# Antibody Fv variants against an XRE family transcriptional regulator

The target was an XRE family transcriptional regulator from Pseudomonadota, possibly a single domain of it.

Target sequence: MAQSGLGLLLRKLREARDLSSRELGQLADIDHTYIYRLETGEKQSPSGDLLTRLLRVLKADQREIEMAQWLTANEANPDWVEYTLGTDMTAEMFEMGASMRHRGGARPDLETIETRVRKAFED

Starting Fv, numbered sequentially along each chain: VH: QVQLVQSGAEVKKPGASVKVSCKGSGYTFTDYAIHWVRQAPGQRLEWIGEISSDKGFAYYNQKFKGRVTLTVDISASTAYMELSSLRSEDTAVYYCARREEAPDSKLGMDVWGQGTLVTVSS VL: DVVMTQSPLSLPVTPGEPASISCRSSQSLVFDAGDTGLNWYLQKPGQSPQLLIYGASNRASGVPDRFSGSGSGTDFTLKISRVEAEDVGVYYCMQSLRSRRTFGQGTKVEIK

Backbone model:
């Protein structure tokens, strides 16, 4: 199933809290069908109020909040989102990696992206 | 023909409970959530809660604070609302209504039951 | 709770004339661009409510095109371009942005 970067982030945070999408909707007081649309990638740009409500219930940390806010306005490969969550990269590093391109077509693998991002932040 | 048919009118004393049924026909019952809405005489519509017809997850209006229980019997295509510890202000017509639960659906509550009058009097 | 406020509460009409009903919410009803959690219902005398408009501006199946909805954010309008005798009843707006749905007071439309 295709997902957006924001959709994957929200799903990972929700699953980490052992919540169904319906339980999250109840706790955040948001119609649960909209949460489902966010997670499947049908919707990607919730209003600031809705995002804030979701992140509060999900107890998102500062990096996760910054990633989520950036993802409402910018697309990123869900694999890069998931990869970042397993590292200590900052939200700024995440944002740089999400924007990276290479010559010749195919995207670099995720470890190569991380290496490049970390090198850029050494300066 | 798509229908929601509710159980008949009830007269109850304060402190009693009432259970209203809502039978769906003419559609795939599990594709829709069932919402419950009431209307006291001369008052606006008031949302009570909703229940998914496939897994039975319910959301409740906090105003009813543990007095309402929503259930479904999928094999009978029937939803139930039970309201306990009845008070005179619970006198109202109680409606069930369906809402499509498809992730891409934007529809509102498109089909309503005929309503069930519940009268609470001493 | 999101408070929904309708005006007018009583609207006497002559068949063939236009009618307009206002609904204001205490909070924005926007999910995102293109999605708004505002519905309109008509309850004809002695009947259950029926859905007229969803998503602020989309007519439900079978609803005549003389009914139209508009608005965004917190201010919404239901219009009937030419009122017919069958349009009498109480019109309610309802927000579905929050899980706890709330309705306006209703606008009673009746023939003069």
């Amino acid at each position: 199933m295709a997902q957006s970067g924001l959709g994957l982030l929200l799903r990972k945070l929700r699953e980490a809290r052992d919540l169904s999408s319906r339980e999250l909707g109840q706790l955040a007081d948001i119609d649960h069908t909209y949460i489902y649309r966010l997670e499947t990638g049908e919707k990607q740009s919730p209003s600031g109020d809705l995002l804030t409500r979701l992140l509060r219930v999900l107890k998102a940390d500062q990096r996760e909040i910054e990633m989520a806010q950036w993802l409402t306005a910018n697309e990123a490969n869900p694999d890069w989102v998931e990869y970042t969550l397993g590292t200590d990269m900052t939200a700024e590093m995440f944002e740089m990696g999400a924007s990276m391109r290479h010559r010749g077509g195919a995207r670099p693998d995720l470890e190569t992206i991380e290496t490049r991002v970390r090198k850029a932040f050494e300066d | 023909q798509v229908q929601l048919v509710q159980s008949g009118a009830e007269v109850k004393k304060p402190g009693a409970s009432v259970k209203v049924s809502c039978k769906g026909s003419g559609y795939t019952f599990t594709d829709y959530a069932i919402h419950w809405v009431r209307q006291a005489p001369g008052q606006r519509l008031e949302w009570i809660g909703e229940i998914s017809s496939d897994k039975g997850f319910a959301y409740y209006n906090q105003k009813f604070k543990g007095r309402v229980t929503l259930t479904v019997d999928i094999s009978a295509s029937t939803a139930y609302m039970e309201l306990s510890s009845l008070r005179s202000e619970d006198t109202a017509v109680y409606y069930c209504a369906r809402r499509e639960e498809a992730p891409d659906s934007k529809l509102g509550m498109d089909v309503w039951g005929q309503g069930t009058l519940v009268t609470v009097s001493s | 709770d999101v408070v929904m406020t309708q005006s007018p509460l009583s609207l006497p009409v002559t068949p063939g004339e236009p009618a307009s009903i206002s609904c204001r919410s205490s909070q924005s009803l926007v999910f995102d661009a293109g999605d708004t959690g505002l519905n309109w219902y008509l309850q004809k005398p002695g009947q259950s409510p029926q859905l007229l408009i969803y998503g602020a501006s989309n007519r439900a199946s079978g609803v005549p095109d003389r009914f139209s909805g508009s608005g965004s954010g917190t201010d919404f309008t239901l219009k009937i371009s030419r009122v017919e005798a069958e349009d009498v009843g109480v019109y309610y707006c309802m927000q579905s942005l929050r899980s706890r749905r709330t309705f306006g007071q209703g606008t009673k439309v009746e023939i003069k």

All structures and effects on binding described here were inferred by computation, and none was observed experimentally.

## The CDR-H3 and CDR-L1 loops

The first step introduced heavy-chain Arg99Phe in CDR-H3. The starting Fv could not be placed reliably on the target, so the arginine had no assignable contacts. The result was a predicted loss. Placement remained uncertain, leaving no structural explanation for the cost of exchanging a positive charge for an aromatic ring.

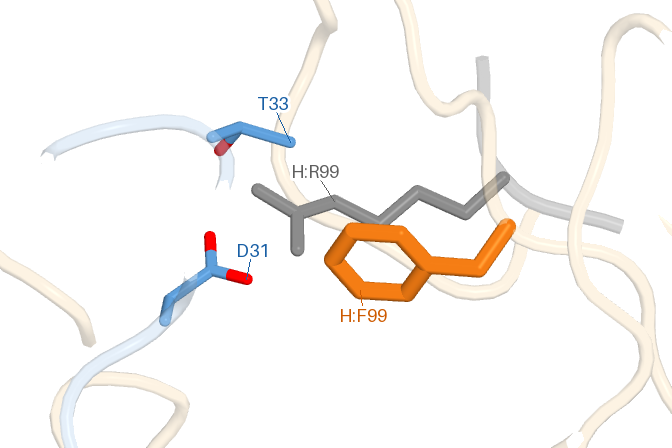
Heavy-chain Arg99Phe, with the old side chain in gray, the new one in orange and target Asp31 and Thr33 in blue. In every panel, a dashed line is a polar contact in that particular model; only those that persist from model to model count as bonds in the text.

Light-chain Phe31Met, also made in the starting Fv, replaced a CDR-L1 ring of unknown contacts with a flexible side chain. A predicted loss followed, and the complex was again too uncertain to interpret.

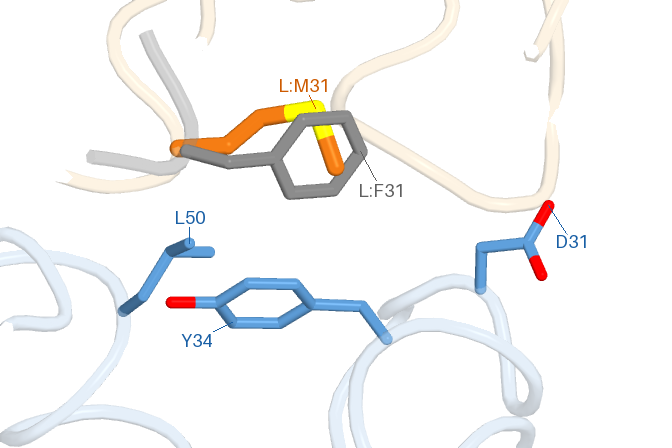
Light-chain Phe31Met, shown with target Asp31, Tyr34 and Leu50.

Heavy-chain Pro103Asp put an acid in place of a CDR-H3 proline whose partners were likewise undefined. It gave a predicted loss without settling how the Fv sat on the target. The starting design remained the parent sequence.

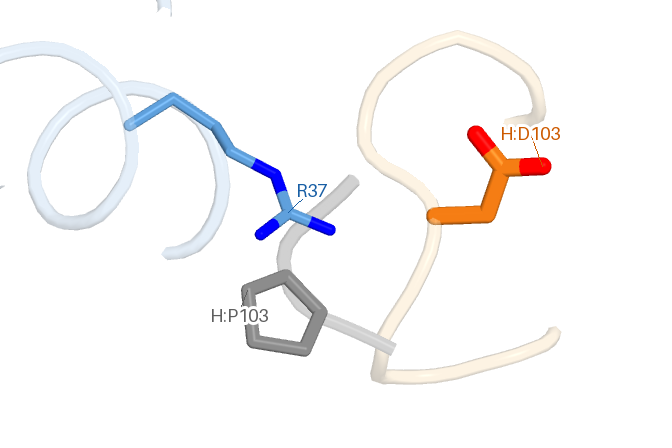
Heavy-chain Pro103Asp and target Arg37, with the old binder superimposed on the new pose.

## The middle of CDR-H3

Heavy-chain Ala102Tyr enlarged a small residue for which no contacts could be assigned. This step produced a predicted gain and supplied the new parent sequence. The Fv now took a defined position, with the tyrosine resting against Tyr36 in a target helix. The ring probably reached a surface that the methyl group of alanine could not, helping to anchor the loop.

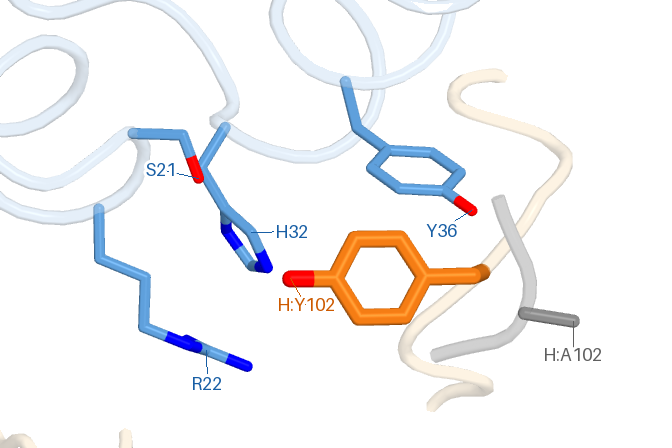
Heavy-chain Ala102Tyr, shown with target Ser21, Arg22, His32 and Tyr36.

Heavy-chain Lys106Asp reversed the charge of a residue that had no consistent contact with the target. The mutation was carried forward as a predicted gain. The aspartate lay near target Asp31, a pairing of like charges that could not itself explain the benefit. Elsewhere, heavy-chain Pro103 settled against target Thr33, and light-chain Asp35 against target Lys43. The effect may therefore have been indirect, through better seating of the loops.

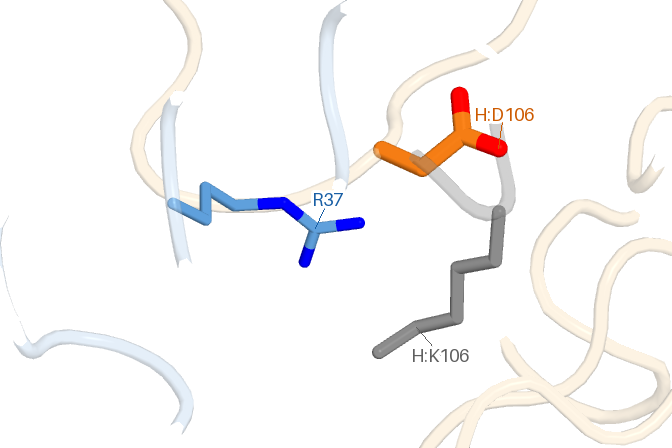
Heavy-chain Lys106Asp, shown with target Arg37.

The next step, heavy-chain Pro103Val, altered the proline that now lay against target Thr33. It was set aside after a predicted loss. Valine only grazed target Tyr36 and Arg37, and although heavy-chain Asp104 reached target Glu42, heavy-chain Ser52 parted from target Arg22. Since aspartate had also fared worse here, the backbone restraint imposed by proline probably helped to shape the loop.

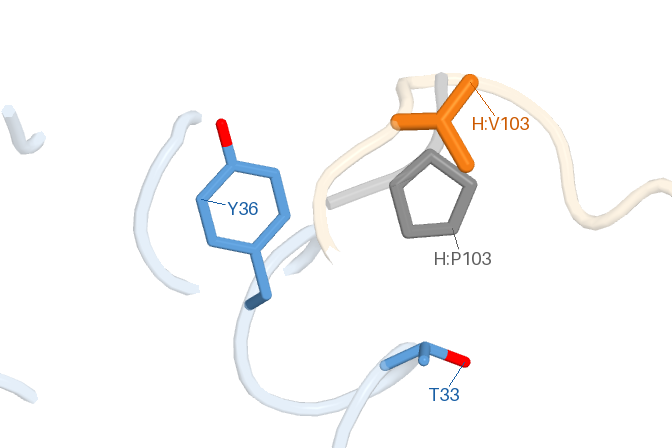
Heavy-chain Pro103Val, shown with target Thr33 and Tyr36.

## The third loops of both chains

Light-chain Ser99Thr added a methyl group in CDR-L3. The serine had hydrogen-bonded to the backbone of target Gly25 and Ile30, while its own backbone bonded to target Asp29. A predicted gain made this variant the parent sequence. In this model, threonine retained only the bond to Asp29, so the contacts did not account for the improvement. Its branched side chain may have steadied the loop.

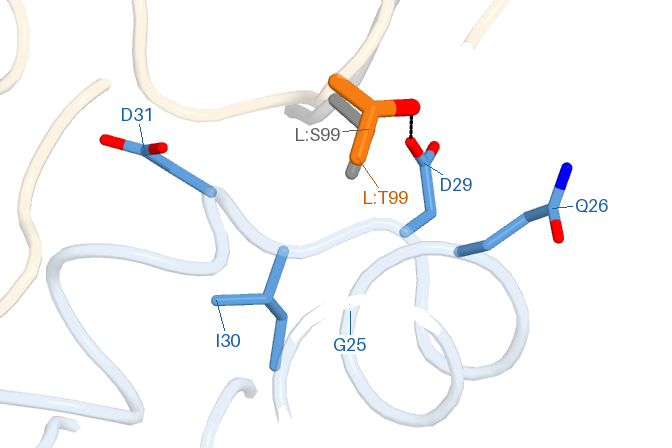
Light-chain Ser99Thr, shown with target Gly25, Gln26, Asp29, Ile30 and Asp31.

In CDR-H3, heavy-chain Ser105Pro replaced a serine that only brushed target Arg37. The predicted loss was large. Proline lay against target Tyr34, and new hydrogen bonds joined the backbone of heavy-chain Pro103 to target Arg37 and light-chain Thr99 to the backbone of target Ile30. However, heavy-chain Ser52 and Phe57 lost their packing against target Arg22 and Gln26, respectively, and heavy-chain Arg99 lost its hydrogen bond to target Thr33. The added rigidity probably shifted the heavy chain, costing more than the new contacts supplied.

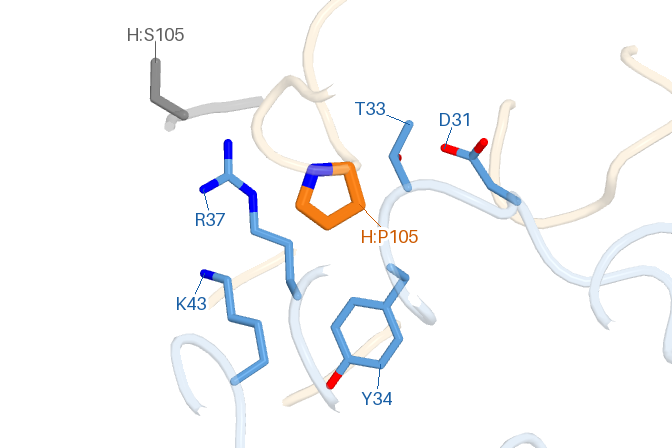
Heavy-chain Ser105Pro and target Asp31, Thr33, Tyr34, Arg37 and Lys43, with the old binder superimposed on the new pose.

## Along CDR-L1

Light-chain Val30Thr placed a polar residue of similar shape where valine had made marginal contact with target Ser47 and Leu50. Predicted binding was essentially unchanged, and the parent sequence kept valine. The threonine backbone hydrogen-bonded to target Ser47, and that of heavy-chain Glu101 to target His32. Light-chain Asp32 gained contacts with target Lys43 and Ser45, but light-chain Asp35 lost its salt bridge to that lysine. These changes may have roughly cancelled.

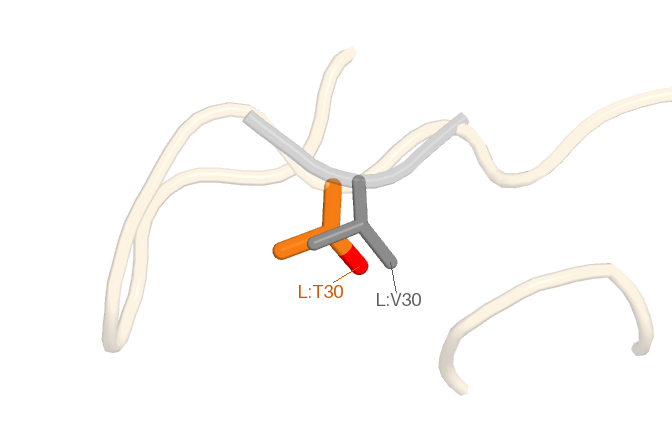
Light-chain Val30Thr, with no target residue near enough to be drawn.

Light-chain Gly34Asp added an acidic side chain where glycine had only skimmed target Lys43. It brought a predicted gain and entered the parent sequence. Contact with the lysine remained marginal, and light-chain Leu97 ceased to pack against target Leu50, so direct contacts offered no explanation. Longer-range attraction to the lysine or reduced loop flexibility may have contributed.

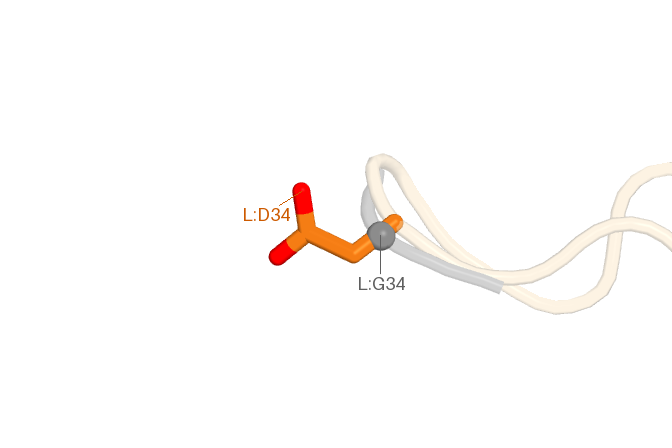
Light-chain Gly34Asp, with no target residue within drawing distance.

Light-chain Phe31Val shortened a residue that had packed against target Asp31, Tyr34 and Leu50 and shared a backbone hydrogen bond with target Ser47. This step caused a large predicted loss. Valine preserved these contacts except that with Asp31, while neighbouring light-chain Asp32 lost its salt bridge to target Lys43. New contacts elsewhere with target His32 and Ser45 evidently did not compensate. Together with the methionine result, this suggested that the site favored a broad aromatic ring over a merely hydrophobic side chain.

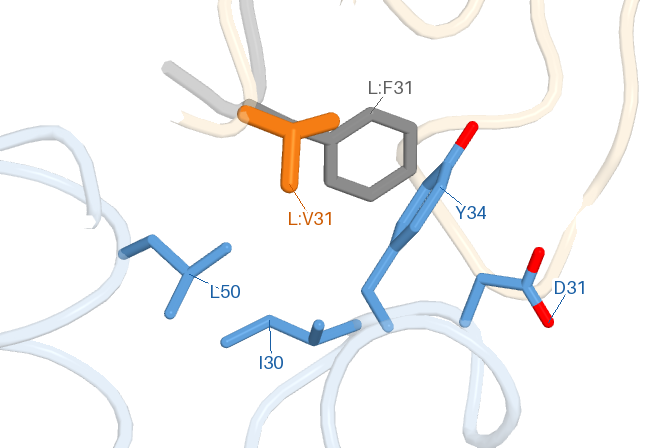
Light-chain Phe31Val, shown with target Ile30, Asp31, Tyr34 and Leu50.

## Around target Asp29 and Asp31

Heavy-chain Arg99His replaced the CDR-H3 arginine that by now formed a salt bridge with target Asp31 and a hydrogen bond with target Thr33. The outcome was a predicted loss. Histidine scarcely reached either partner, and heavy-chain Tyr59 lost its contacts with target Arg22. Like the phenylalanine tried earlier, histidine lacked the reach and dependable positive charge that probably suited arginine to this acidic site.

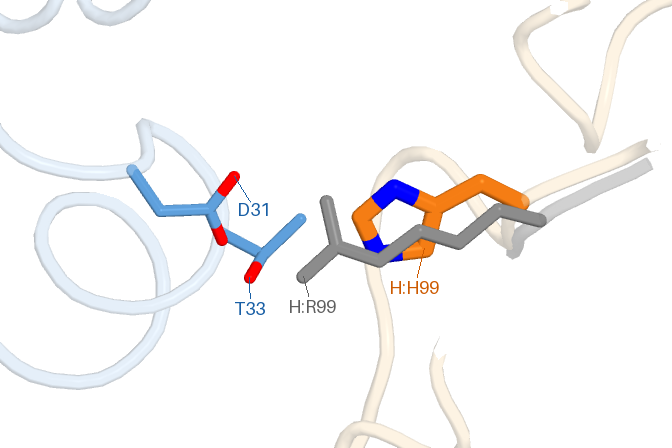
Heavy-chain Arg99His, shown with target Asp31 and Thr33.

Light-chain Arg100Tyr changed a CDR-L3 arginine that made only glancing contact with target Asp29. Neither a gain nor a loss was predicted, and the parent sequence stood. Tyrosine packed against that aspartate and light-chain Thr99 against target Gly25, while light-chain Arg98 gave up its packing with target Arg53. The exchange appeared to be about even.

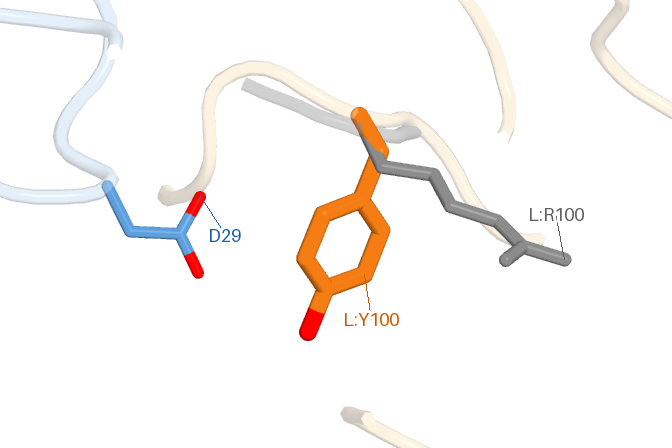
Light-chain Arg100Tyr, shown with target Asp29.

Light-chain Thr99Arg lengthened a residue that, in the current parent sequence, hydrogen-bonded to the backbone of target Gly25 and through its own backbone to target Asp29. A large predicted loss resulted. Arginine lay against target Gly25 and Ile30 but made neither hydrogen bond, and its charge approached target Arg22. Repulsion and lost bonding probably both counted against it at a site that had accommodated serine and threonine.

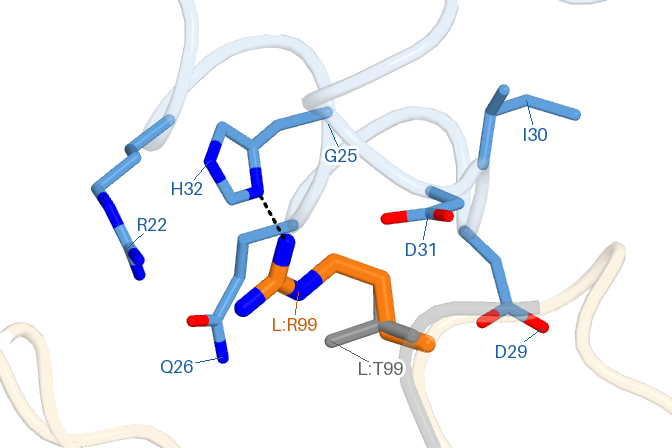
Light-chain Thr99Arg, shown with target Arg22, Gly25, Gln26, Asp29, Ile30, Asp31 and His32.

## The interface as a whole

The highest-ranked variant combined heavy-chain Ala102Tyr and Lys106Asp with light-chain Ser99Thr and Gly34Asp. It showed a large predicted gain over the starting Fv and a confidently modelled interface.

Its sequence was: VH: QVQLVQSGAEVKKPGASVKVSCKGSGYTFTDYAIHWVRQAPGQRLEWIGEISSDKGFAYYNQKFKGRVTLTVDISASTAYMELSSLRSEDTAVYYCARREEYPDSDLGMDVWGQGTLVTVSS VL: DVVMTQSPLSLPVTPGEPASISCRSSQSLVFDADDTGLNWYLQKPGQSPQLLIYGASNRASGVPDRFSGSGSGTDFTLKISRVEAEDVGVYYCMQSLRTRRTFGQGTKVEIK

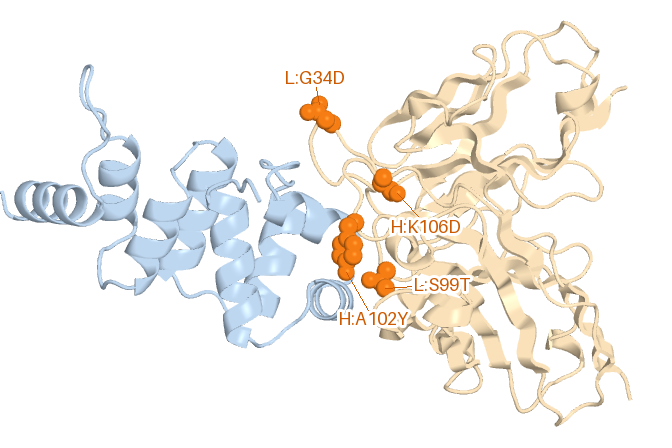
The final complex, with the target in pale blue, the binder in pale orange and the side chains that differ from the start as orange spheres.

The predictions favored aromatic rings against the target's tyrosines, with heavy-chain Tyr102 on Tyr36 and light-chain Phe31 on Tyr34 and nearby Asp31 and Leu50. They also favored a long, positive side chain at heavy-chain position 99 to meet target Asp31, proline at heavy-chain position 103, and a small hydroxyl-bearing residue, preferably threonine, at light-chain position 99. Aspartate was preferred at heavy-chain position 106 and light-chain position 34, for reasons the contacts left open.

Complementary charges supported the rest of the modelled interface, although these positions were not varied. Heavy-chain Glu50 and Glu101 paired with target Arg22, light-chain Asp32 with target Lys43, light-chain Asp35 with target Arg37 and Lys43, and light-chain Arg101 with target Asp31.

The predictions weighed against removing the ring at light-chain position 31, replacing heavy-chain Arg99 or Pro103, introducing proline at heavy-chain position 105, and placing a bulky positive residue at light-chain position 99. New contacts were generally not favored when they came at the expense of these anchors.